The target is HMPREF3293_02274, a UPF0102 family protein from Christensenella; the sequence used here may cover only one domain of it. The site combines a helical face with neighboring strand and loop residues, including the C-terminal end of the chain. The binder is a nanobody (VHH). All structures and outcomes below are computed predictions, and experiments might show different effects.

Target sequence: MTDAMRLGKAGENMVCRYVLQKGMKLLARNYRAGKGEVDLIALDGKTVVFIEVKTRSNMNFGTAAEAVGYRKQQILIQTAQRYIAEHRLYDSNIRFDVAEVYPKEGSRLNYIENAFGVN

Starting nanobody: EVQLVESGGGLVQPGGSLTLSCAASGFISSYNIMAWYRQAPGKKRELVAGITYFGIAIYADSVKGRFTISRDNAKNSVYLQMNSLRAEDTAVYYCAAIEGNFITQRTNFDYWGQGTLVTVSS

Computed backbone of the complex, before any changes:
């Protein structure tokens, strides 16, 4: 396992612990469908939450300015639609969150609810 | 302005088949969702099937395995192939559309066709 893969796995584990501590239920990790991947999928009450995990080595740059780009958003939205269809979750609210994680900086996590939407 | 024109409704025997068509015009963006809803007398309008611009389909539990939604993006048209029809499928079927990229049963569609009656009767 490369250092980059190890850091990414640590970041995902941090977000998993965070969502569980918030009372969410973990539904899937690393869900792949079509040409896309969603890092984490969780249930927050009746809302299905699709989570993009961004692992960073440090916080030298302003974190609030970095958003998931339009093309990545469309890929995530399509992948989320496939998940909903596969699991027949049609009567659910959905949400797209972004988690920025800094494993080497005291395990800091910046969790952004509703980072982008549909429509 | 988005306009939806439906066709294909009619009378069919139980176990029979029918294809509904809906042609749309006037979308502003490339990303649109098209869907079929139905409303039986005295009941609320319900989603039957929906399909994203990228061809990802969802189905109500009551029709899965019997109905197939498809679309032709070049014609901005959506189709509903209805097989193994039952009396409980009798309803007015509405084509619906929204400019957007994700559909659930909670989606509030902006554009609606006039409806086409499907009657399943012996």
């Amino acid at each position: 396992m490369t250092d980059a893969m190890r850091l990414g796995k640590a970041g995902e584990n941090m977000v998993c612990r965070y969502v569980l501590q918030k009372g969410m239920k973990l539904l899937a990790r690393n869900y792949r469908a079509g040409k896309g991947e969603v890092d984490l999928i969780a249930l927050d009450g009746k809302t299905v939450v699709f989570i993009e995990v961004k692992t960073r080595s440090n916080m030298n740059f302003g974190t609030a300015a970095e958003a998931v780009g339009y093309r990545k958003q469309q890929i995530l939205i399509q992948t989320a639609q496939r998940y909903i269809a596969e699991h027949r979750l049609y009567d659910s609210n959905i949400r797209f969150d972004v988690a920025e994680v800094y494993p080497k900086e005291g395990s800091r996590l910046n969790y952004i609810e509703n980072a982008f939407g549909v429509n | 302005e988005v306009q939806l024109v439906e066709s294909g409704g009619g009378l069919v025997q139980p176990g029979g088949s029918l294809t509904l068509s809906c042609a749309a015009s006037g979308f502003i963006s490339s990303y649109n969702i098209m869907a079929w809803y139905r409303q039986a007398p005295g009941k609320k309008r319900e989603l039957v099937a929906g399909i994203t611009y990228f061809g990802i389909a969802i189905y109500a539990d009551s029709v899965k395995g019997r109905f197939t939604i498809s679309r032709d993006n070049a014609k901005n048209s959506v189709y509903l192939q209805m097989n193994s029809l039952r009396a409980e499928d009798t309803a007015v079927y509405y084509c619906a559309a929204i400019e957007g990229n994700f559909i659930t049963q909670r989606t509030n569609f902006d554009y609606w066709g006039q409806g086409t009656l499907v009657t399943v009767s012996s």

Numbering is sequential along each chain and follows no antibody scheme. In the starting model, binder CDR2 lies against target Gln78, Gln81, Arg82, Ala85 and Tyr90, while framework Asp61 forms a salt bridge with target Arg88. CDR3 touches the helix, the loop around Asp91 and the C-terminus of the target. Each round is compared with the parent sequence, meaning the best design up to that point.

Round 1 makes I98K, which is predicted to give a far better binder. In CDR3, Ile98 has no steady contact with the target, and Lys98 only grazes target Asn119. Replacing a hydrophobic side chain with a charged one may suit the polar end of the target chain, but so faint a contact does not explain the size of the gain. Lys98 is carried forward.

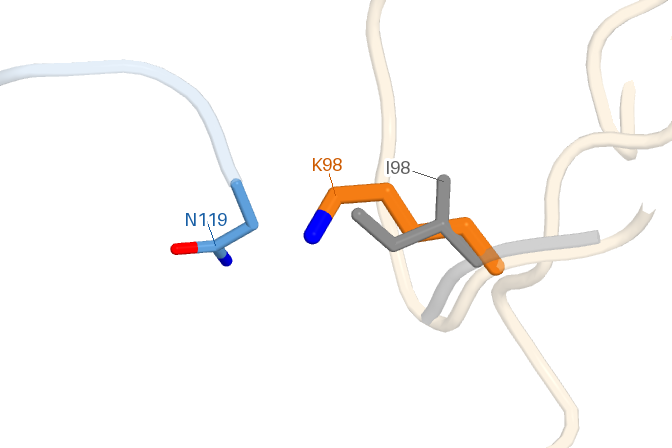
I98K beside target Asn119, with the old side chain in gray, the new one in orange and target residues in blue. These views use one predicted model apiece and draw its polar contacts as dashes; the text goes by what most predictions agree on, which may be fewer bonds.

If T52Y is engineered into CDR2 in round 2, the target is expected to find the nanobody a far looser partner. Both side chains rest against target Gln81. Around the tyrosine, however, binder Ile56 loses target Gln78, Phe102 trades target Ile84 for Phe96, and the backbone hydrogen bond to Gln81 passes from binder Ile103 to Asn101. The ring is probably too bulky for this closely fitted spot, and Thr52 stays.

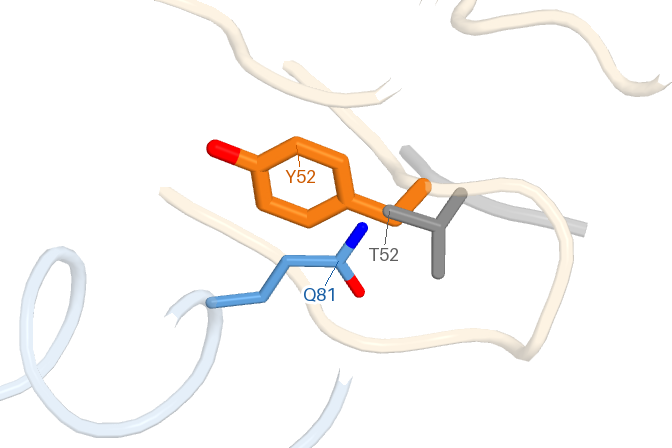
T52Y with target Gln81.

If Q105F is made in round 3, predicted binding is much poorer. Gln105 in CDR3 lies against target Tyr90 and shares a backbone-to-backbone hydrogen bond with it, whereas Phe105 holds no lasting contact. Binder Ile58 also loses target Ala85, and binder Tyr59 and Asp61 lose their bonds to target Arg88. The ring appears to unseat this whole edge of the interface, and the edit is dropped.

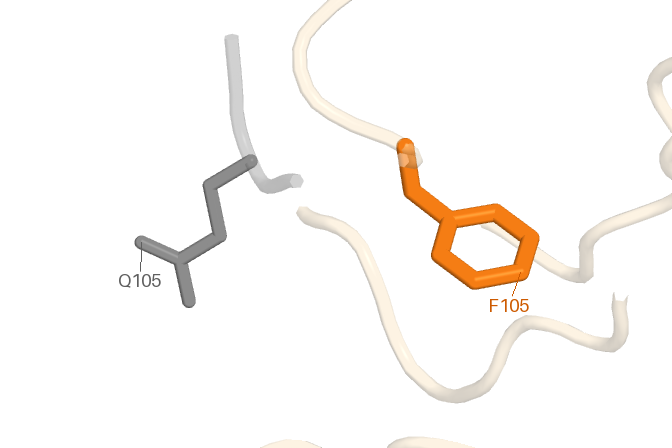
Q105F, with the old binder laid onto the new pose and no target residue near enough to draw.

Round 4 makes F102Y, modelled as a far worse binder. Phe102 in CDR3 sits in a largely hydrophobic patch formed by target Ile77, Ala80, Gln81, Ile84, Ile94 and Val118. Tyr102 loses Ala80 and Ile84, and binder Ile58 leaves target Ala85, although binder Tyr31 picks up target Gln74. Burying a hydroxyl without a partner is costly, which may be why this patch prefers phenylalanine. Phe102 is retained.

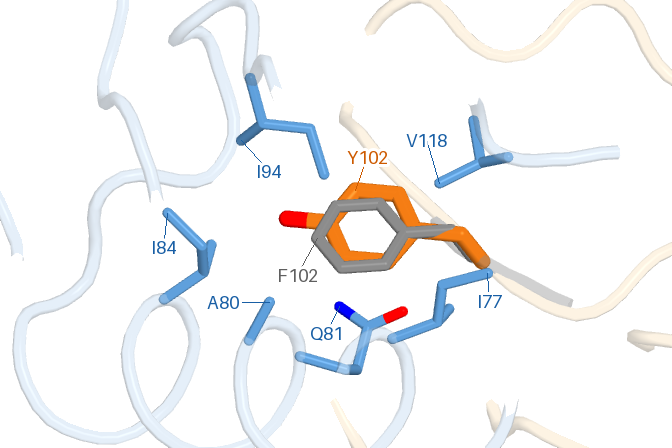
F102Y among target Ile77, Ala80, Gln81, Ile84, Ile94 and Val118.

With A57Y engineered in for round 5, the target is predicted to find a much looser partner. Ala57 in CDR2 only brushes target Ala85, and the tyrosine variant cannot be placed reliably on the target. A large ring may disturb the flanking Ile56 and Ile58, though no dependable structure shows this. The parent sequence is unchanged.

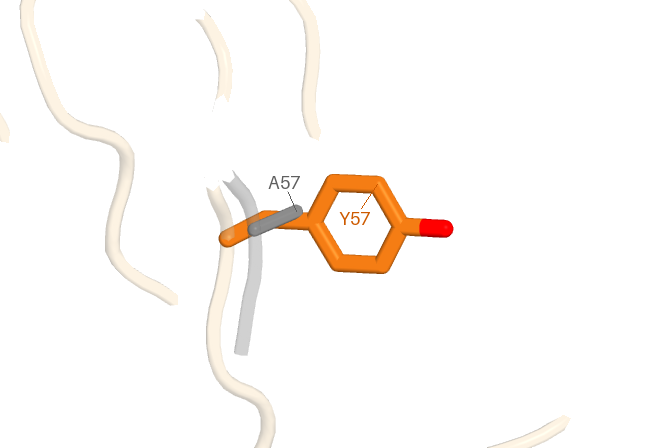
A57Y, with no target residue near enough to draw.

If I58M is made in round 6, binding is expected to be comparable. Ile58 in CDR2 touches target Ala85 and Tyr90, and Met58 keeps only Tyr90. Another hydrophobic side chain against that ring seems to suffice, but it brings no advantage, so Ile58 remains.

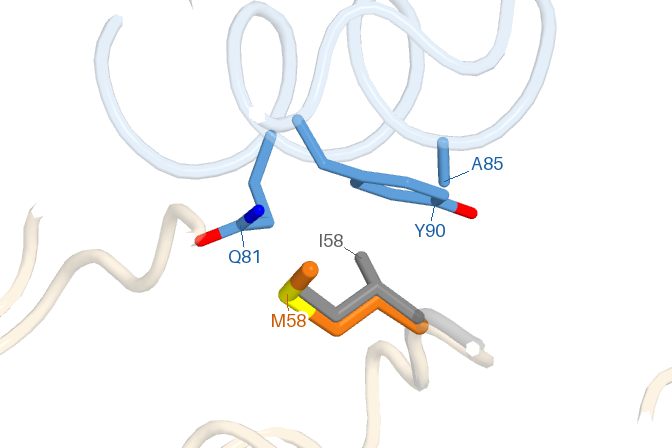
I58M near target Gln81, Ala85 and Tyr90.

Round 7 makes N101R, computed to be a better binder. Asn101 in CDR3 touches target Ile77 and hydrogen-bonds to Gln74 and the backbone of Asn119. Arg101 keeps Gln74 and Ile77 and exchanges the Asn119 bond for hydrogen bonds to the backbone of target Gly117 and Val118. It also lies against Val118 and pairs with it backbone to backbone, while binder Tyr31 gains target Tyr70. Arginine's length and multiple donors plausibly let it tie the helix to the C-terminal segment. Arg101 joins Lys98 in the parent sequence.

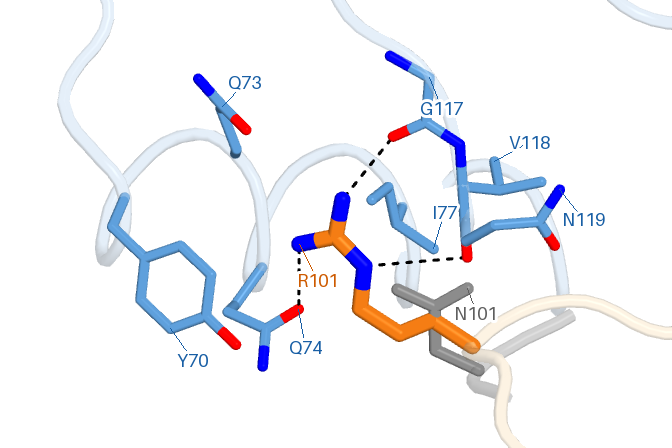
N101R with target Tyr70, Gln73, Gln74, Ile77 and Gly117 to Asn119.

If I103L is engineered into CDR3 in round 8, the modelled partnership becomes far looser. Both residues hydrogen-bond to target Gln81 through their backbone, so the contacts do not explain the result. The beta-branched shape of isoleucine may help hold the loop in position. Ile103 is kept.

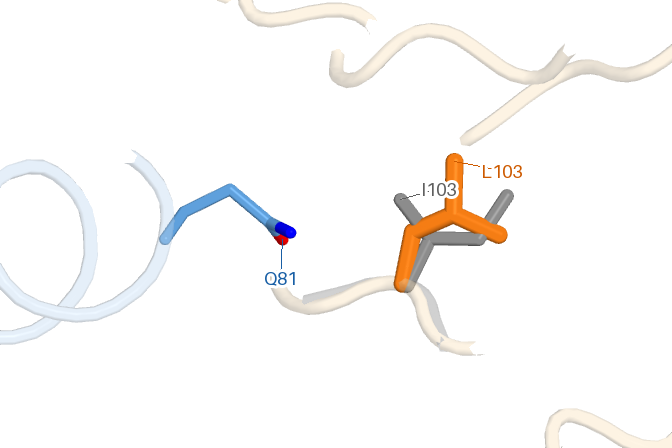
I103L with target Gln81.

If R101N+F102Q+I103Q is made in round 9, binding is predicted to be much poorer. In the parent sequence, these consecutive CDR3 residues engage the target's C-terminal segment, hydrophobic patch and Gln81, while the variant has no trustworthy bound arrangement. Losing hydrophobic bulk at the center of the interface is a plausible cause, but the three effects cannot be separated. None of the edits is kept.

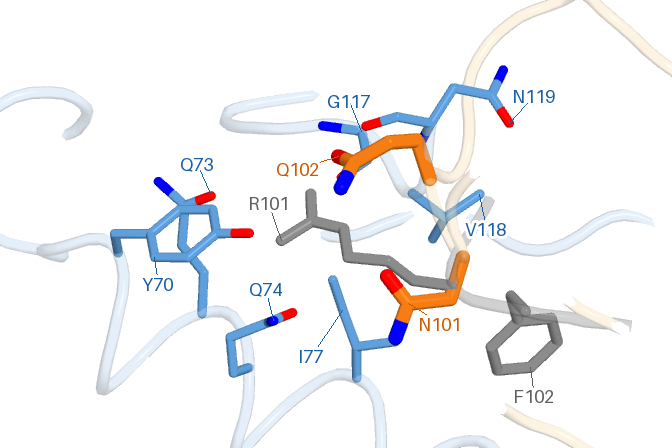
R101N and F102Q, with the variant laid onto the earlier design's pose, near target Gln74, Ile77 and Gly117 to Asn119.

Round 10 makes I103H, expected to be a far worse binder. Ile103 supplies the backbone hydrogen bond to target Gln81, and with histidine the complex can no longer be modelled with confidence. Since both leucine and this polar ring fare badly, the position seems to require a particular shape, with hydrophobicity alone being insufficient. Ile103 stays.

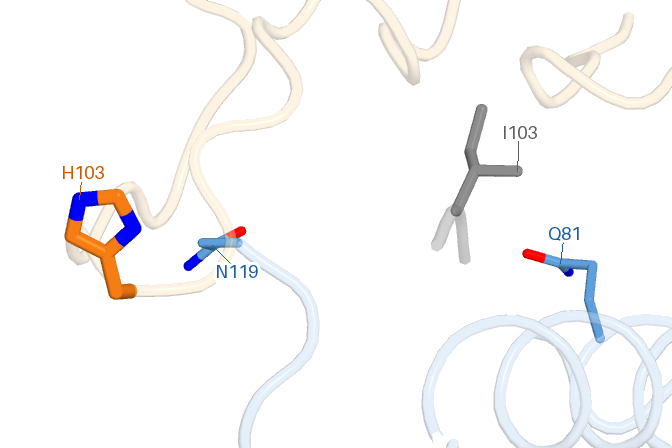
I103H, with the variant laid onto the earlier design's pose, near target Gln81 and Asn119.

If R106Y is engineered into CDR3 in round 11, the target is predicted to find the nanobody a looser partner. Arg106 lies against target Asp91 and forms a salt bridge with it. Tyr106 touches Asp91 and Ser92 but carries no charge. Elsewhere, binder Gln105 gains target Asp91 and binder Tyr31 loses target Tyr70. The added packing apparently cannot replace the ion pair, and Arg106 is retained.

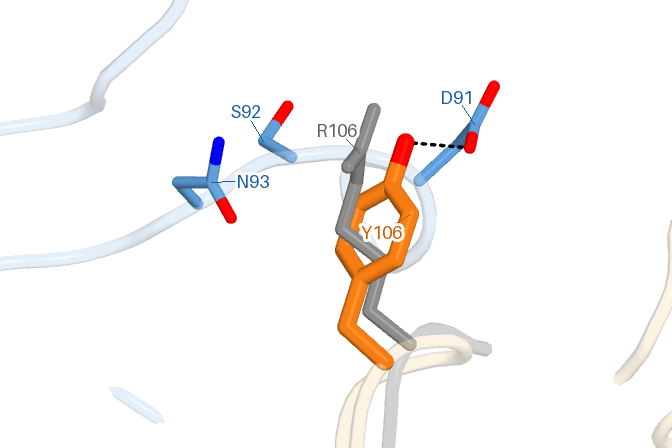
R106Y with target Asp91, Ser92 and Asn93.

If R101L is made in round 12, computed binding is poorer. Leu101 still touches target Ile77, and its backbone bonds to Asn119, but the arginine's hydrogen bonds to Gln74, Gly117 and Val118 are gone. Binder Tyr31 also shifts from target Tyr70 to Gln74. This part of the site probably rewards side-chain donors, which leucine lacks. Arg101 remains.

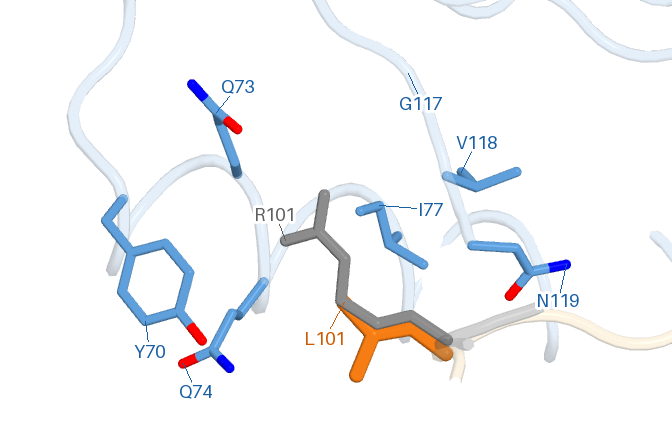
R101L with target Tyr70, Gln73, Gln74, Ile77 and Gly117 to Asn119.

Round 13 makes F54L+I103T+R106S, predicted to give a far worse binder. The original residues contact target Gln78, Gln81 and Asp91, respectively, and the variant finds no reliable placement. Earlier rounds make positions 103 and 106 reasonable suspects, although this round isolates neither and says little about Leu54. The parent sequence stands.

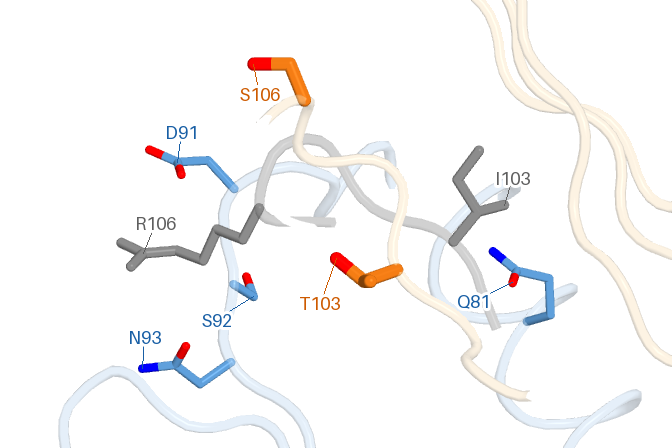
R106S and I103T, with the variant laid onto the earlier design's pose, near target Gln81, Asp91, Ser92 and Asn93.

With F54Y engineered into CDR2 in round 14, the target is expected to find an essentially unchanged partner. Either ring rests on target Gln78, though binder Tyr31 loses target Tyr70 in the variant. The hydroxyl is presumably tolerated because this contact is with a polar side chain. Phe54 is kept.

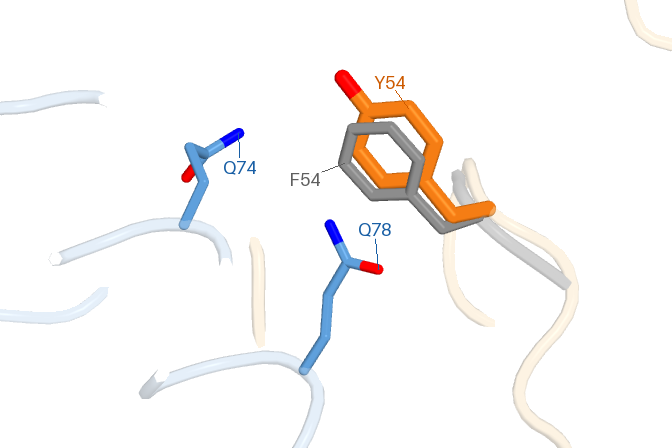
F54Y near target Gln74 and Gln78.

If F102Y is made in round 15, now alongside Arg101, modelled binding is again much poorer. Tyr102 keeps target Ile84 this time but still loses Ala80. Binder Thr104 also loses target Tyr90, while binder Tyr31 gains target Gln74. The loss of Ala80 in both backgrounds suggests that the hydroxyl stops the ring from seating fully. Phe102 stays.

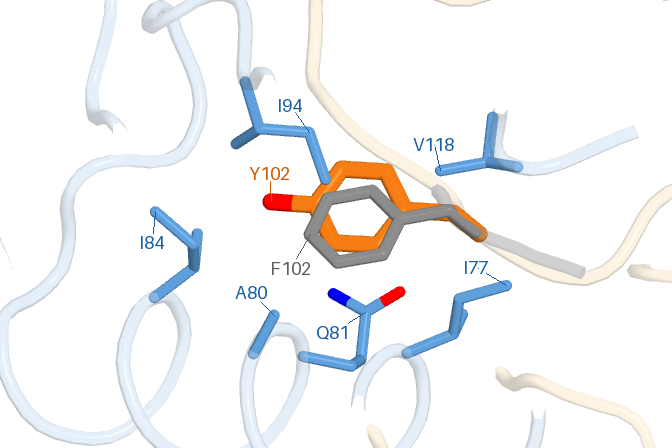
F102Y with target Ile77, Ala80, Gln81, Ile84, Ile94 and Val118.

Round 16 makes R106S, computed to be a worse binder. The salt bridge to target Asp91 disappears, and the short serine makes no stable contact in its place. Binder Asp61 also loses its salt bridge with target Arg88, and binder Thr104 leaves target Tyr90. A large and a small neutral residue both fall short at 106, which points to the charge as the useful feature. Arg106 is retained.

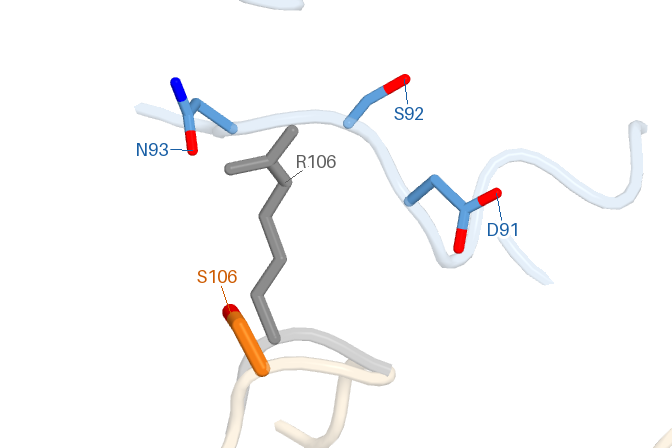
R106S with target Asp91, Ser92 and Asn93.

If Y31N+Y59L+E99R is engineered in for round 17, the target is predicted to find the nanobody a tighter partner. In CDR1, Tyr31 leans on target Tyr70, whereas Asn31 hydrogen-bonds to both Tyr70 and Gln74. In CDR2, Tyr59 only grazes target Tyr90, and Leu59 makes a backbone hydrogen bond to target Arg88, as Tyr59 does in the starting model. In CDR3, Glu99 and Arg99 alike just reach target Asn119. Binder Arg101 gains a hydrogen bond to target Gln73 and gives up its side-chain bond to the Val118 backbone. The new polar contacts may account for the gain, but no single edit can be credited. All three are carried forward.

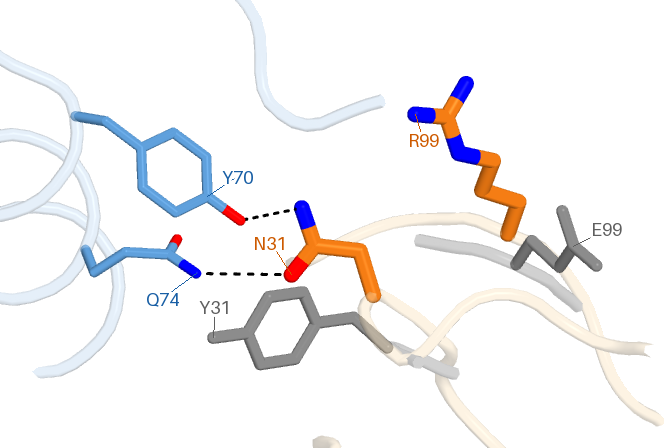
Y31N and E99R with target Tyr70 and Gln74.

The best design overall carries Y31N+Y59L+I98K+E99R+N101R. It is predicted to bind far better than the starting nanobody, and its interface is modelled with confidence.

Final nanobody: EVQLVESGGGLVQPGGSLTLSCAASGFISSNNIMAWYRQAPGKKRELVAGITYFGIAILADSVKGRFTISRDNAKNSVYLQMNSLRAEDTAVYYCAAKRGRFITQRTNFDYWGQGTLVTVSS

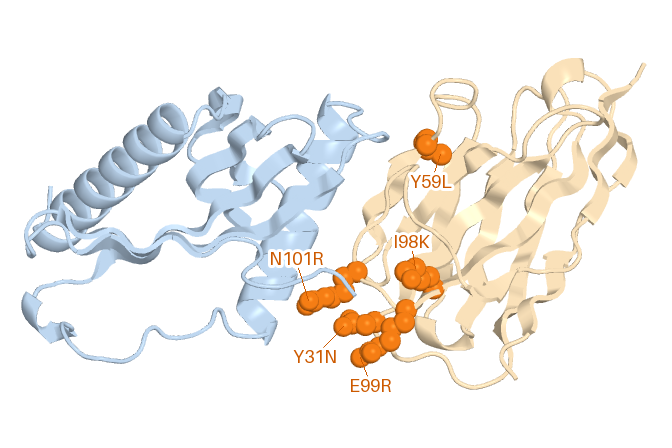
The whole final complex, with the target in pale blue, the binder in pale orange and the side chains that differ from the start as orange spheres.

Against this target, the predictions favor an interface carried by CDR3. They call for phenylalanine at 102 in the hydrophobic patch, isoleucine at 103 by target Gln81 and glutamine at 105 against target Tyr90. Arginine is favored at 101, where it links the target's helix and C-terminal backbone, and at 106, where it pairs with target Asp91. Lysine is strongly preferred to isoleucine at 98 despite little direct contact, and binder Asn31, Leu59 and Arg99 are supported only as a set. In CDR2, the small Thr52 and Ala57 are favored, while position 54 accepts phenylalanine or tyrosine and position 58 isoleucine or methionine. The predictions argue against bulky rings at 52, 57 and 105, a hydroxyl on the ring at 102, even a conservative change to leucine at 103, and neutral replacements for Arg101 or Arg106.